Side-chain swaps in a minibinder against a CpxR homolog

The target was the transcriptional regulatory protein CpxR homolog from Acidobacterium capsulatum.

Target sequence: MKRRILLVDDELAILLTLKAVLEISGFEVETAASAREAKSRIRNHQYHMVITDMRMENESAGLEVVKAAKAADYQPAVAMLTAFPLPGSEWREAGMDQMLVKPMNTTELIRQLEALLVSHEDKKQKAADAAAANSRKAPAKGAATKRVVAASREE

Starting binder sequence: MSDKERERRKRELKRELIRELSEAQSKYYKYMSSSKSKKSRKAVKKLMMKEIEALIDKVNAVLKLLN

The predicted pose of the binder on its target:
Amino acid sequence: MKRRILLVDDELAILLTLKAVLEISGFEVETAASAREAKSRIRNHQYHMVITDMRMENESAGLEVVKAAKAADYQPAVAMLTAFPLPGSEWREAGMDQMLVKPMNTTELIRQLEALLVSHEDKKQKAADAAAANSRKAPAKGAATKRVVAASREE
Amino acid sequence: MSDKERERRKRELKRELIRELSEAQSKYYKYMSSSKSKKSRKAVKKLMMKEIEALIDKVNAVLKLLN
């Protein structure tokens, strides 16, 4: 099953050419030309990755897309591909898994997207495994409710 | 033609299509960054979009044949 990407950018020339590049590289690609359209698609479809520009309807519109993607239950990988990157570590704090700066070598872009997809799915699997292990330790939670702090003194 | 040679030719064709698409993107960025007037940017965008749409049609046709 092909990995499915939502590509968000308000420049049609970029949407068309990058969509074609990614499709040649084996991805299934859908496009959105605005943050508003992207948010609707994120809610109504499932994607393995969302790639968004920063500046669209306004200079920070890409952050709205990031927030919507991070809120999605299916947990897509979230990357920004922009000529106007956030400085330092601010992009991680905004919820992005990767910050990519335009223009970028196409071969290198594909390699980084593939690596992100692999690492993101591994993180999701590890989190799911840890959550399952915690559920099997349910008696510890019940024991905590039995151990009233004041009661340990009163005993 | 062997299965290995057929797959090699497919990879070569895909690499060439990607190169053409990358060149079109670079050309678009260069023209848009160098255009100073609103009228000039609009004219350049219209011309470049025609070229890009033709390239996309070519890419889609080639990909259909490879599938």

All structures were computed rather than measured, and every effect on binding was a prediction drawn from how a model judged the interface.

The first round applied Leu21Phe/Ser22Asn/Lys45Arg to the starting binder, and the modelled interface deteriorated sharply. On the binder's first helix, Leu21 had rested against target Thr17, Ala20 and Val21, and Ser22 had hydrogen-bonded to target Thr106. Lys45, on its second helix, had only grazed target Glu11. The variant could not be placed reliably, so crowding by the larger phenylalanine was only a possible cause. The starting design remained the current lead.

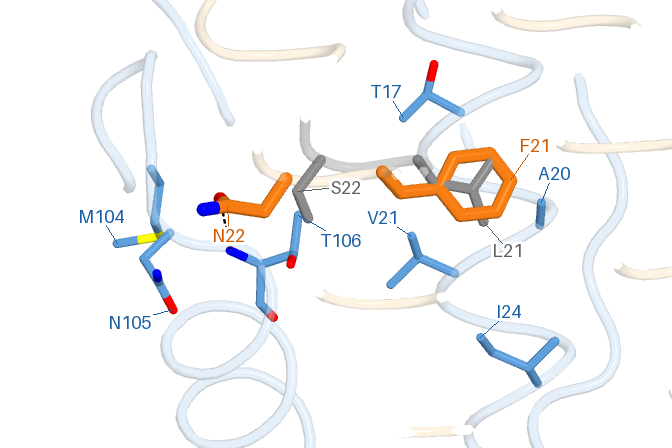
Leu21Phe/Ser22Asn near target Thr17, Ala20, Val21, Ile24 and Thr106, with old side chains gray, new ones orange and target residues blue. Each close-up shows one of several predicted models, with close polar atoms joined by dashes; a bond that most other predictions lack is treated as absent in the text.

Ser22Asn/Tyr28Phe, in round two, left the modelled interface about the same. Binder Asn22 hydrogen-bonded to the backbone of target Thr106. Binder Phe28, lacking tyrosine's hydroxyl, lost the hydrogen bond to target Glu11, but its ring stayed against Glu11 and Ala13 and reached Ile14. Binder Tyr29 also met target Lys102. Gains and losses may have cancelled, and neither swap was kept.

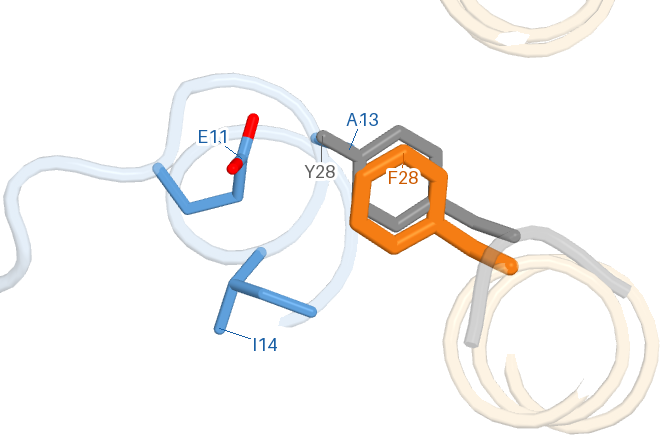
Tyr28Phe beside target Glu11, Ala13 and Ile14.

With Leu17Ile/Ser22Arg/Ile56Ala in round three, the modelled interface deteriorated severely. The original side chains had touched target Ile24, Thr106 and Leu16, respectively, and the variant had no dependable docking position. Alanine may have been too short to cover target Leu16, or arginine too long for the space by Thr106, but the effects could not be separated.

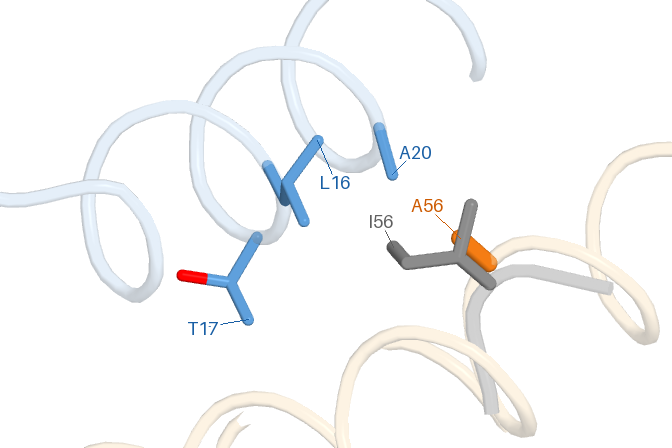
Ile56Ala laid onto the earlier design's pose, with target Leu16, Thr17 and Ala20.

Round four tried Lys14Glu/Tyr28Phe and brought a large deterioration in the modelled interface. Binder Lys14 had lain against target Ile24, and binder Tyr28 against target Glu11 and Ala13, but no trustworthy complex emerged for the variant. Because Phe28 had been tolerated in round two, suspicion fell on Glu14, which reversed the charge and offered less hydrocarbon to lay on an isoleucine.

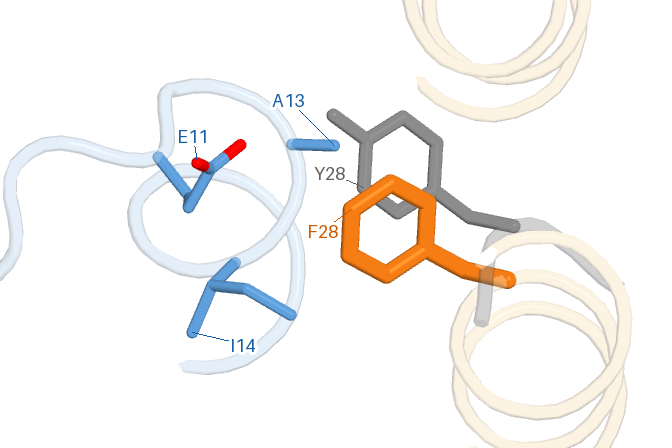
Tyr28Phe with target Glu11, Ala13 and Ile14 around it.

Lys14Leu/Gln25Gly followed in round five, and the modelled interface deteriorated badly. The swaps replaced the lysine beside target Ile24 and removed the amide that had hydrogen-bonded to target Thr17. Glycine also tends to loosen a helix, which may have contributed, although the binder's placement was too uncertain to show new contacts.

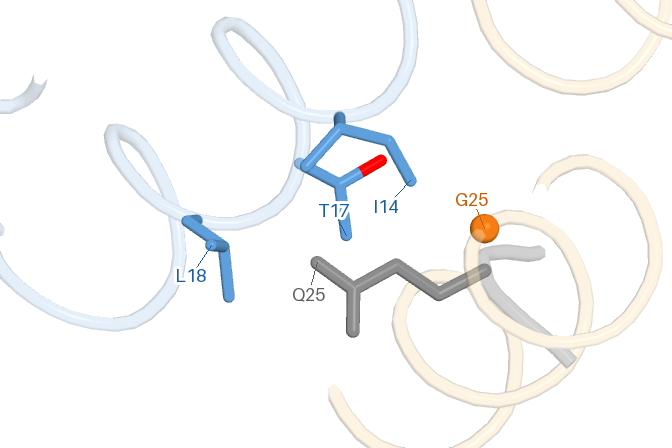
Gln25Gly near target Ile14, Thr17 and Leu18.

In round six, Leu21Arg/Tyr28Met/Leu63Tyr made the modelled interface deteriorate steeply. No convincing arrangement replaced the old one, in which binder Leu21 had covered target Thr17, Ala20 and Val21, binder Tyr28 had bonded to target Glu11, and binder Leu63 had touched target Ile24. Forcing a charged arginine onto a largely nonpolar patch was one plausible cause.

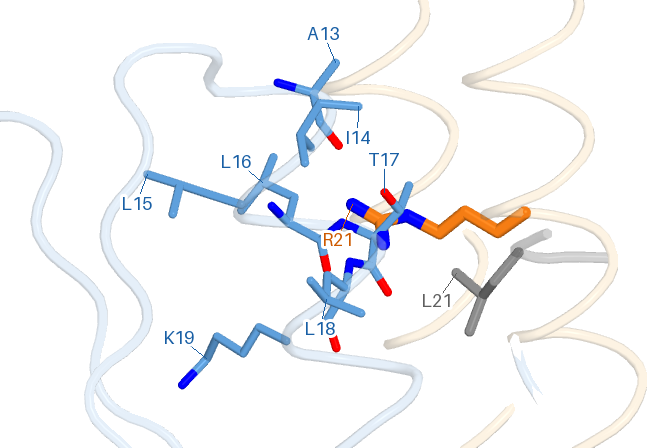
Leu21Arg superimposed on the earlier design's pose, alongside target Ala13 through Lys19.

Round seven paired Leu21Phe/Ile56Thr, and the modelled interface deteriorated greatly. Both original side chains had faced the same target helix, leucine at Thr17, Ala20 and Val21 and isoleucine at Leu16. As in round one, a binder carrying Phe21 could not be docked with confidence. That suggested a poor fit for the ring, though the smaller, more polar Thr56 could also have been responsible.

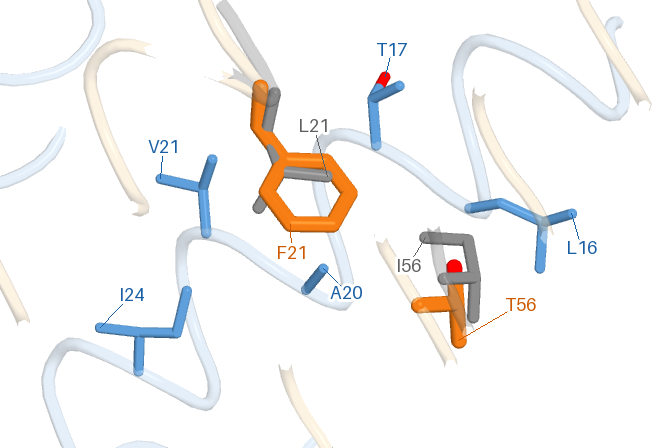
Leu21Phe/Ile56Thr opposite target Leu16, Thr17, Ala20, Val21 and Ile24.

Tyr28Ala/Met49Phe, in round eight, caused a marked deterioration of the modelled interface. Binder Ala28 lost hold of target Glu11 and only skimmed Ala13 and Ile14, while binder Phe49 kept methionine's contacts with target Leu12 and Ala13. New contacts from binder Tyr29 to target Lys102 and from binder Met32 to target Glu11 and Ile14 did not compensate. Losing the ring at position 28 seemed the likelier cost.

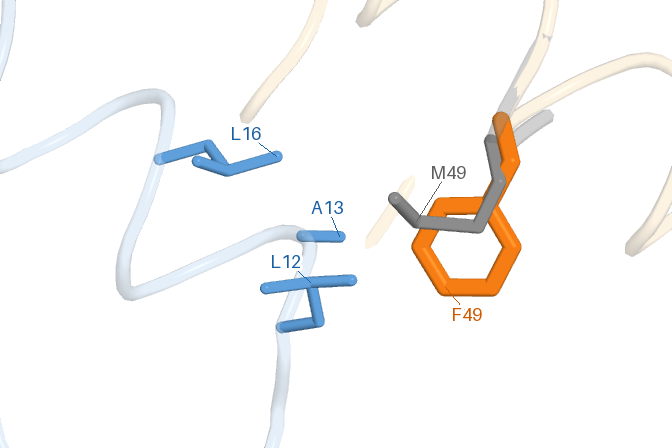
Met49Phe beside target Leu12, Ala13 and Leu16.

Round nine introduced Glu16Val/Tyr29Glu/Lys64Gly, and the modelled interface deteriorated. Binder positions 16 and 64 made no lasting target contact before or after, and binder Glu29 touched target Ile14 as the tyrosine had. The contacts therefore did not explain the result, although a carboxylate is generally a poorer neighbour for isoleucine than a ring is.

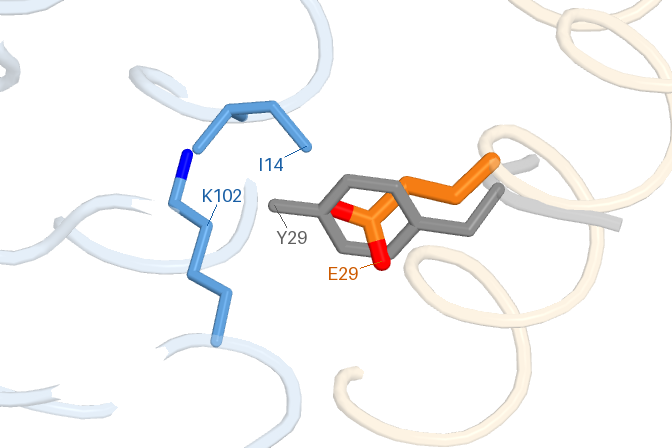
Tyr29Glu with target Ile14 and Lys102.

After Gln25Ser/Met49Tyr/Glu53Leu in round ten, the modelled interface deteriorated substantially. Binder Ser25, apparently too short, lost the hydrogen bond to target Thr17. Binder Tyr49 kept target Leu12 but traded Ala13 for Leu16, which binder Ile52 no longer touched and binder position 53 still only brushed. Binder Tyr28 gained target Ile14, but the missing bond and rearranged packing may have outweighed that.

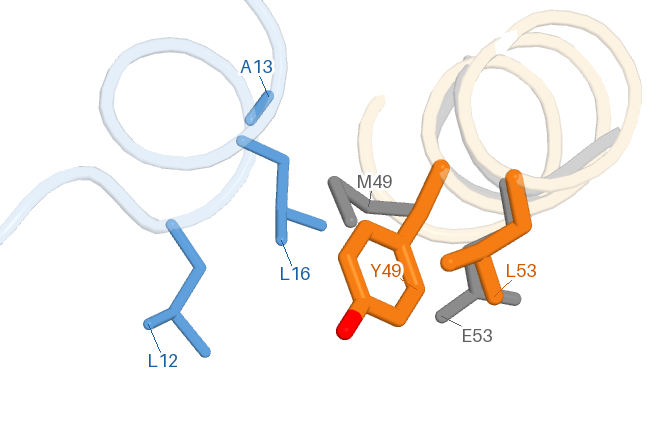
Met49Tyr/Glu53Leu near target Leu12, Ala13 and Leu16.

Round eleven, Tyr29His/Met49Thr/Glu53Val, left the modelled interface essentially unchanged. Binder His29 touched target Pro103 instead of Ile14, which binder Tyr28 picked up. Binder Thr49 kept target Leu12 but lost Ala13, binder Val53 stayed at the fringe of target Leu16, and binder Val59 slipped off target Ile24. Positions 29 and 49 thus seemed to allow some variation, but the swaps were not carried forward.

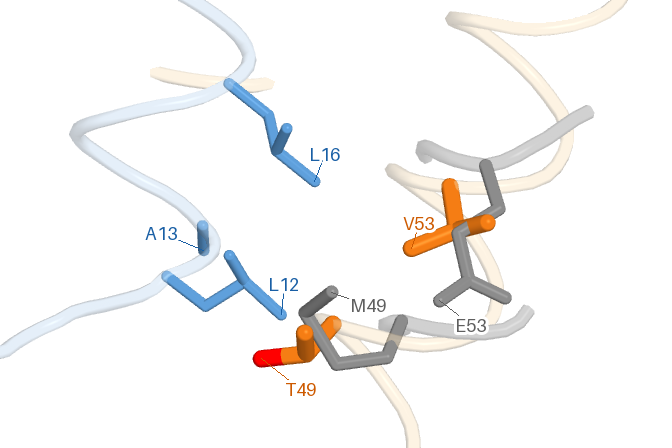
Met49Thr/Glu53Val facing target Leu12, Ala13 and Leu16.

Round twelve tried Ser22Asn/Ser26Met, and the modelled interface improved. Binder Asn22 retained serine's hydrogen bond to target Thr106, while also bonding to its backbone and nestling against it. Binder Ser26 had made no persistent contact, whereas the longer, nonpolar methionine reached target Pro103 and Met104. Binder Tyr28 gained target Ile14, and binder Tyr29 gained target Lys102. A fuller grip on this target loop probably explained the gain, though neither swap was tested alone. This design became the current lead.

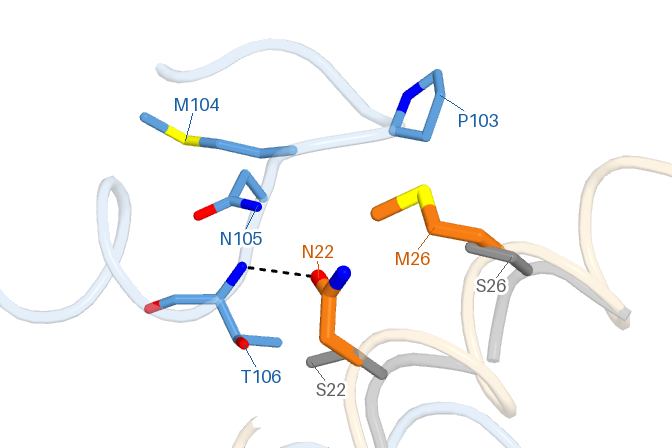
Ser22Asn/Ser26Met alongside target Pro103, Met104, Asn105 and Thr106.

Leu17Lys/Tyr28Ile was made on that new lead in round thirteen, and the modelled interface deteriorated. Binder Lys17 still leaned on target Ile24. Binder Ile28 touched target Ala13, Ile14 and Thr17 but gave up Glu11 entirely, and binder Met26 lost target Met104. Extra packing of binder Gln25 against target Thr17 and binder Leu63 against target Glu23 did not make up the difference. As in round eight, losing position 28's reach to Glu11 may have mattered.

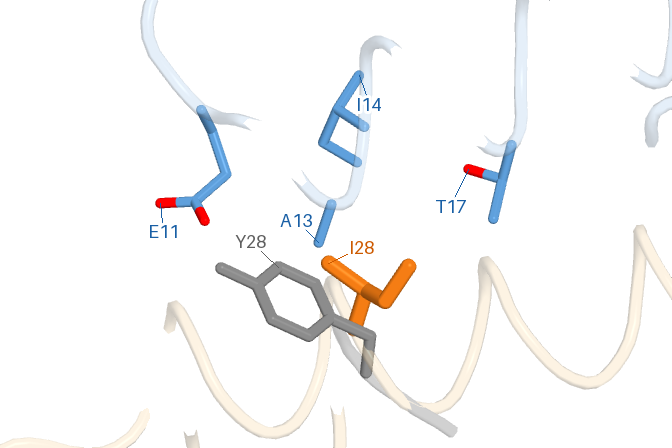
Tyr28Ile among target Glu11, Ala13, Ile14 and Thr17.

In round fourteen, Ile18Val/Met26Ile/Tyr29Glu led the modelled interface to deteriorate. Binder Val18 kept target Ile24 and exchanged Ile110 for Val21 and Thr106. Binder Ile26 fell away from target Pro103 and Met104, binder Glu29 kept target Ile14 but lost Lys102 and Pro103, and binder Asn22 lost its bond to the backbone of target Thr106. This broad retreat from the loop region was the likely explanation.

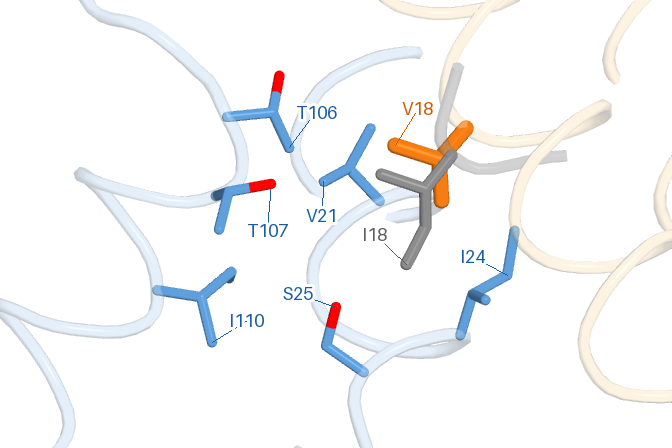
Ile18Val near target Val21, Ile24, Thr106 and Ile110.

Lys14Leu/Glu53Val came in round fifteen, and the modelled interface deteriorated drastically. Binder Lys14 had touched target Ile24 and binder Glu53 had hardly reached target Leu16, yet the variant found no reliable position. Val53 had been tolerated in round eleven, whereas every design replacing Lys14 had fared badly. Since leucine is amply nonpolar, the lysine's charge or length may have mattered in a way the contacts did not reveal.

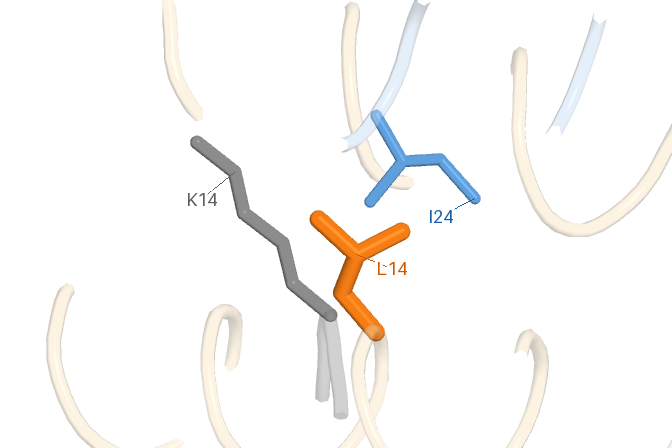
Lys14Leu laid onto the earlier design's pose, next to target Ile24.

Round sixteen made Asn22Leu/Tyr29Met/Ile56Thr, with a large deterioration in the modelled interface. Binder Leu22 lay against target Val21 and Thr106, but its side chain could not hydrogen-bond. Binder Met29 and Thr56 kept their predecessors' partners, binder Ile18 gained target Val21 and Thr106, and binder Met26 lost target Met104. Losing the polar attachment to Thr106 was the most evident suspect, although threonine may also have covered target Leu16 less well.

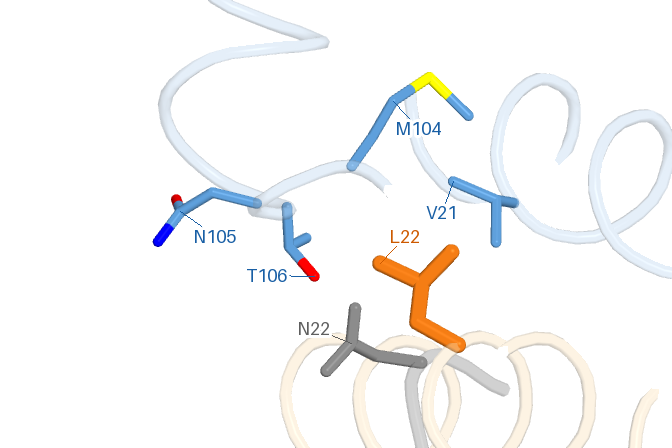
Asn22Leu beside target Val21, Met104, Asn105 and Thr106.

With Tyr28Phe/Ser34Ala/Lys45Arg in round seventeen, the modelled interface improved. Binder Phe28 gave up the hydrogen bond to target Glu11 but kept its ring against Glu11, Ala13 and Ile14. Where binder Lys45 had made no steady contact, Arg45 lay against target Glu11 and formed a salt bridge with it. Binder position 34 stayed clear of the target, though alanine may have steadied the helix. Arginine plausibly took over as the carboxylate's polar partner, but its contribution was not isolated. All three swaps passed into the current lead.

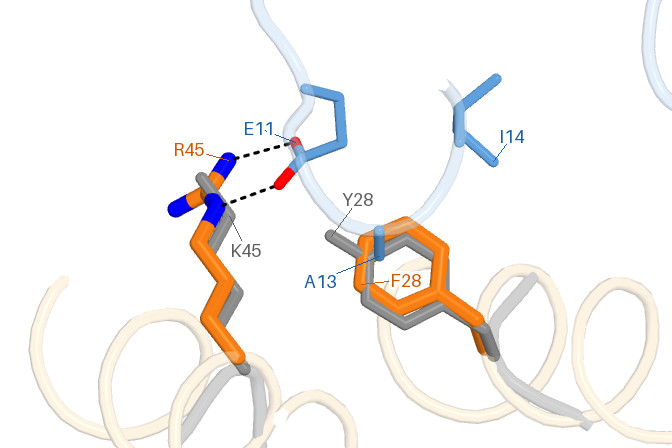
Tyr28Phe/Lys45Arg with target Glu11, Ala13 and Ile14.

Leu17Lys/Tyr29Lys/Ile52Phe, in round eighteen, made the modelled interface deteriorate severely. Binder Leu17 had touched target Ile24, binder Tyr29 had spanned target Ile14, Lys102 and Pro103, and binder Ile52 had fitted against target Ala13, Leu16 and Thr17. The variant's placement was too doubtful to interpret. Phenylalanine may have crowded the target helix, or the new Lys29 may have been repelled by target Lys102.

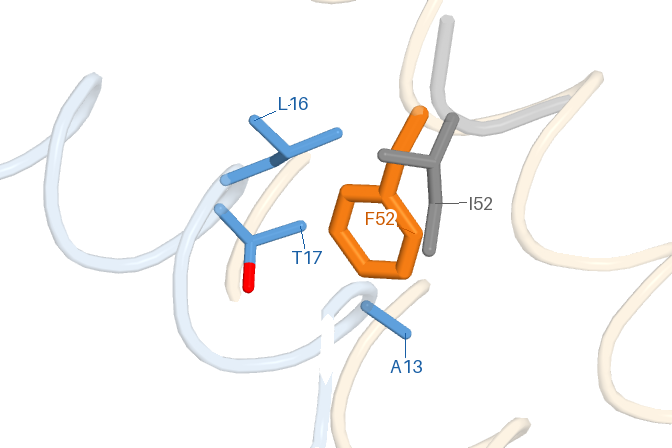
Ile52Phe overlaid on the earlier design's pose, with target Ala13, Leu16 and Thr17.

Round nineteen tried Gln25Asn/Lys38Tyr, and the modelled interface held roughly steady. Binder Asn25 lost glutamine's packing against target Ile14 and Leu18 but preserved the hydrogen bond to Thr17, while binder position 38 made no lasting contact in either form. Set beside the glycine and serine variants, this suggested that an amide able to reach target Thr17 was what mattered at position 25. The current lead was retained.

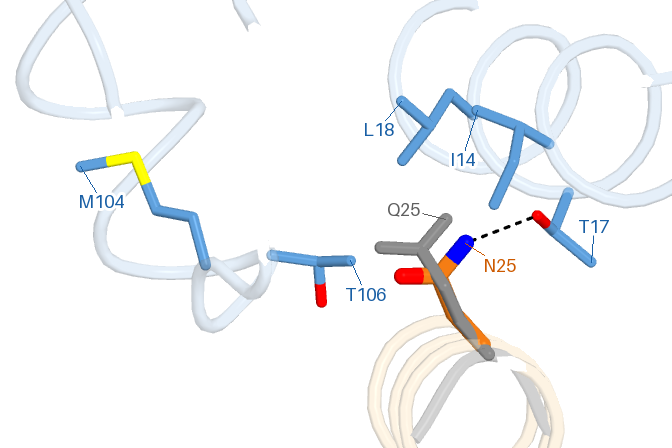
Gln25Asn near target Ile14, Thr17, Leu18, Met104 and Thr106.

The best design overall came from round seventeen and carried Ser22Asn/Ser26Met/Tyr28Phe/Ser34Ala/Lys45Arg. Its modelled interface improved on the starting one and was predicted with confidence.

Final binder sequence: MSDKERERRKRELKRELIRELNEAQMKFYKYMSASKSKKSRKAVRKLMMKEIEALIDKVNAVLKLLN

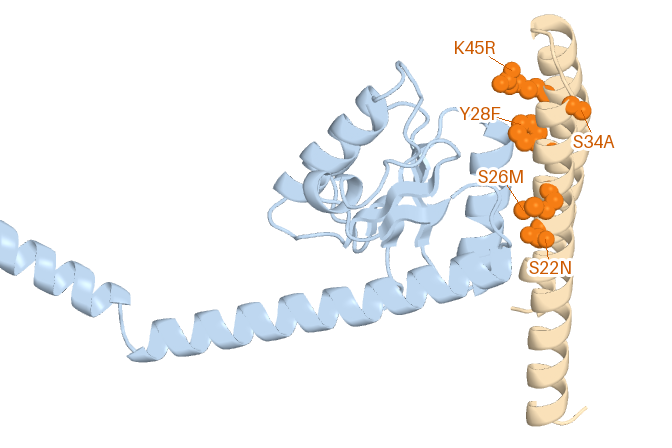
The whole final complex, with the target pale blue, the binder pale orange and the side chains that differ from the start as orange spheres.

Taken together, the predictions favored a binder that covered the target helix from Leu12 to Ile24 with mostly aliphatic side chains. Binder Leu21, Ile52 and Ile56 occupied the middle, Met49 lay at one end, and Lys14, Leu17, Ile18, Val59 and Leu63 surrounded target Ile24 at the other. Around that core, they favored an amide at binder position 25 for target Thr17, asparagine at 22 for target Thr106, and an aromatic ring at 28 together with arginine at 45 for target Glu11. Methionine at binder position 26 and tyrosine at 29 extended the interface onto the target loop around Pro103.

The predictions went against designs that replaced binder Lys14, put a ring or a charge at 21, put a ring at 49 or 52, shrank Ile56, removed the hydrogen-bonding group at 22 or the amide at 25, dropped the ring at 28, or placed glutamate or lysine at 29. Because every round combined swaps, these preferences were inferences, firmest where different variants agreed. Overall, the predictions favored preserving the snug nonpolar core and adding well-matched contacts at its edges.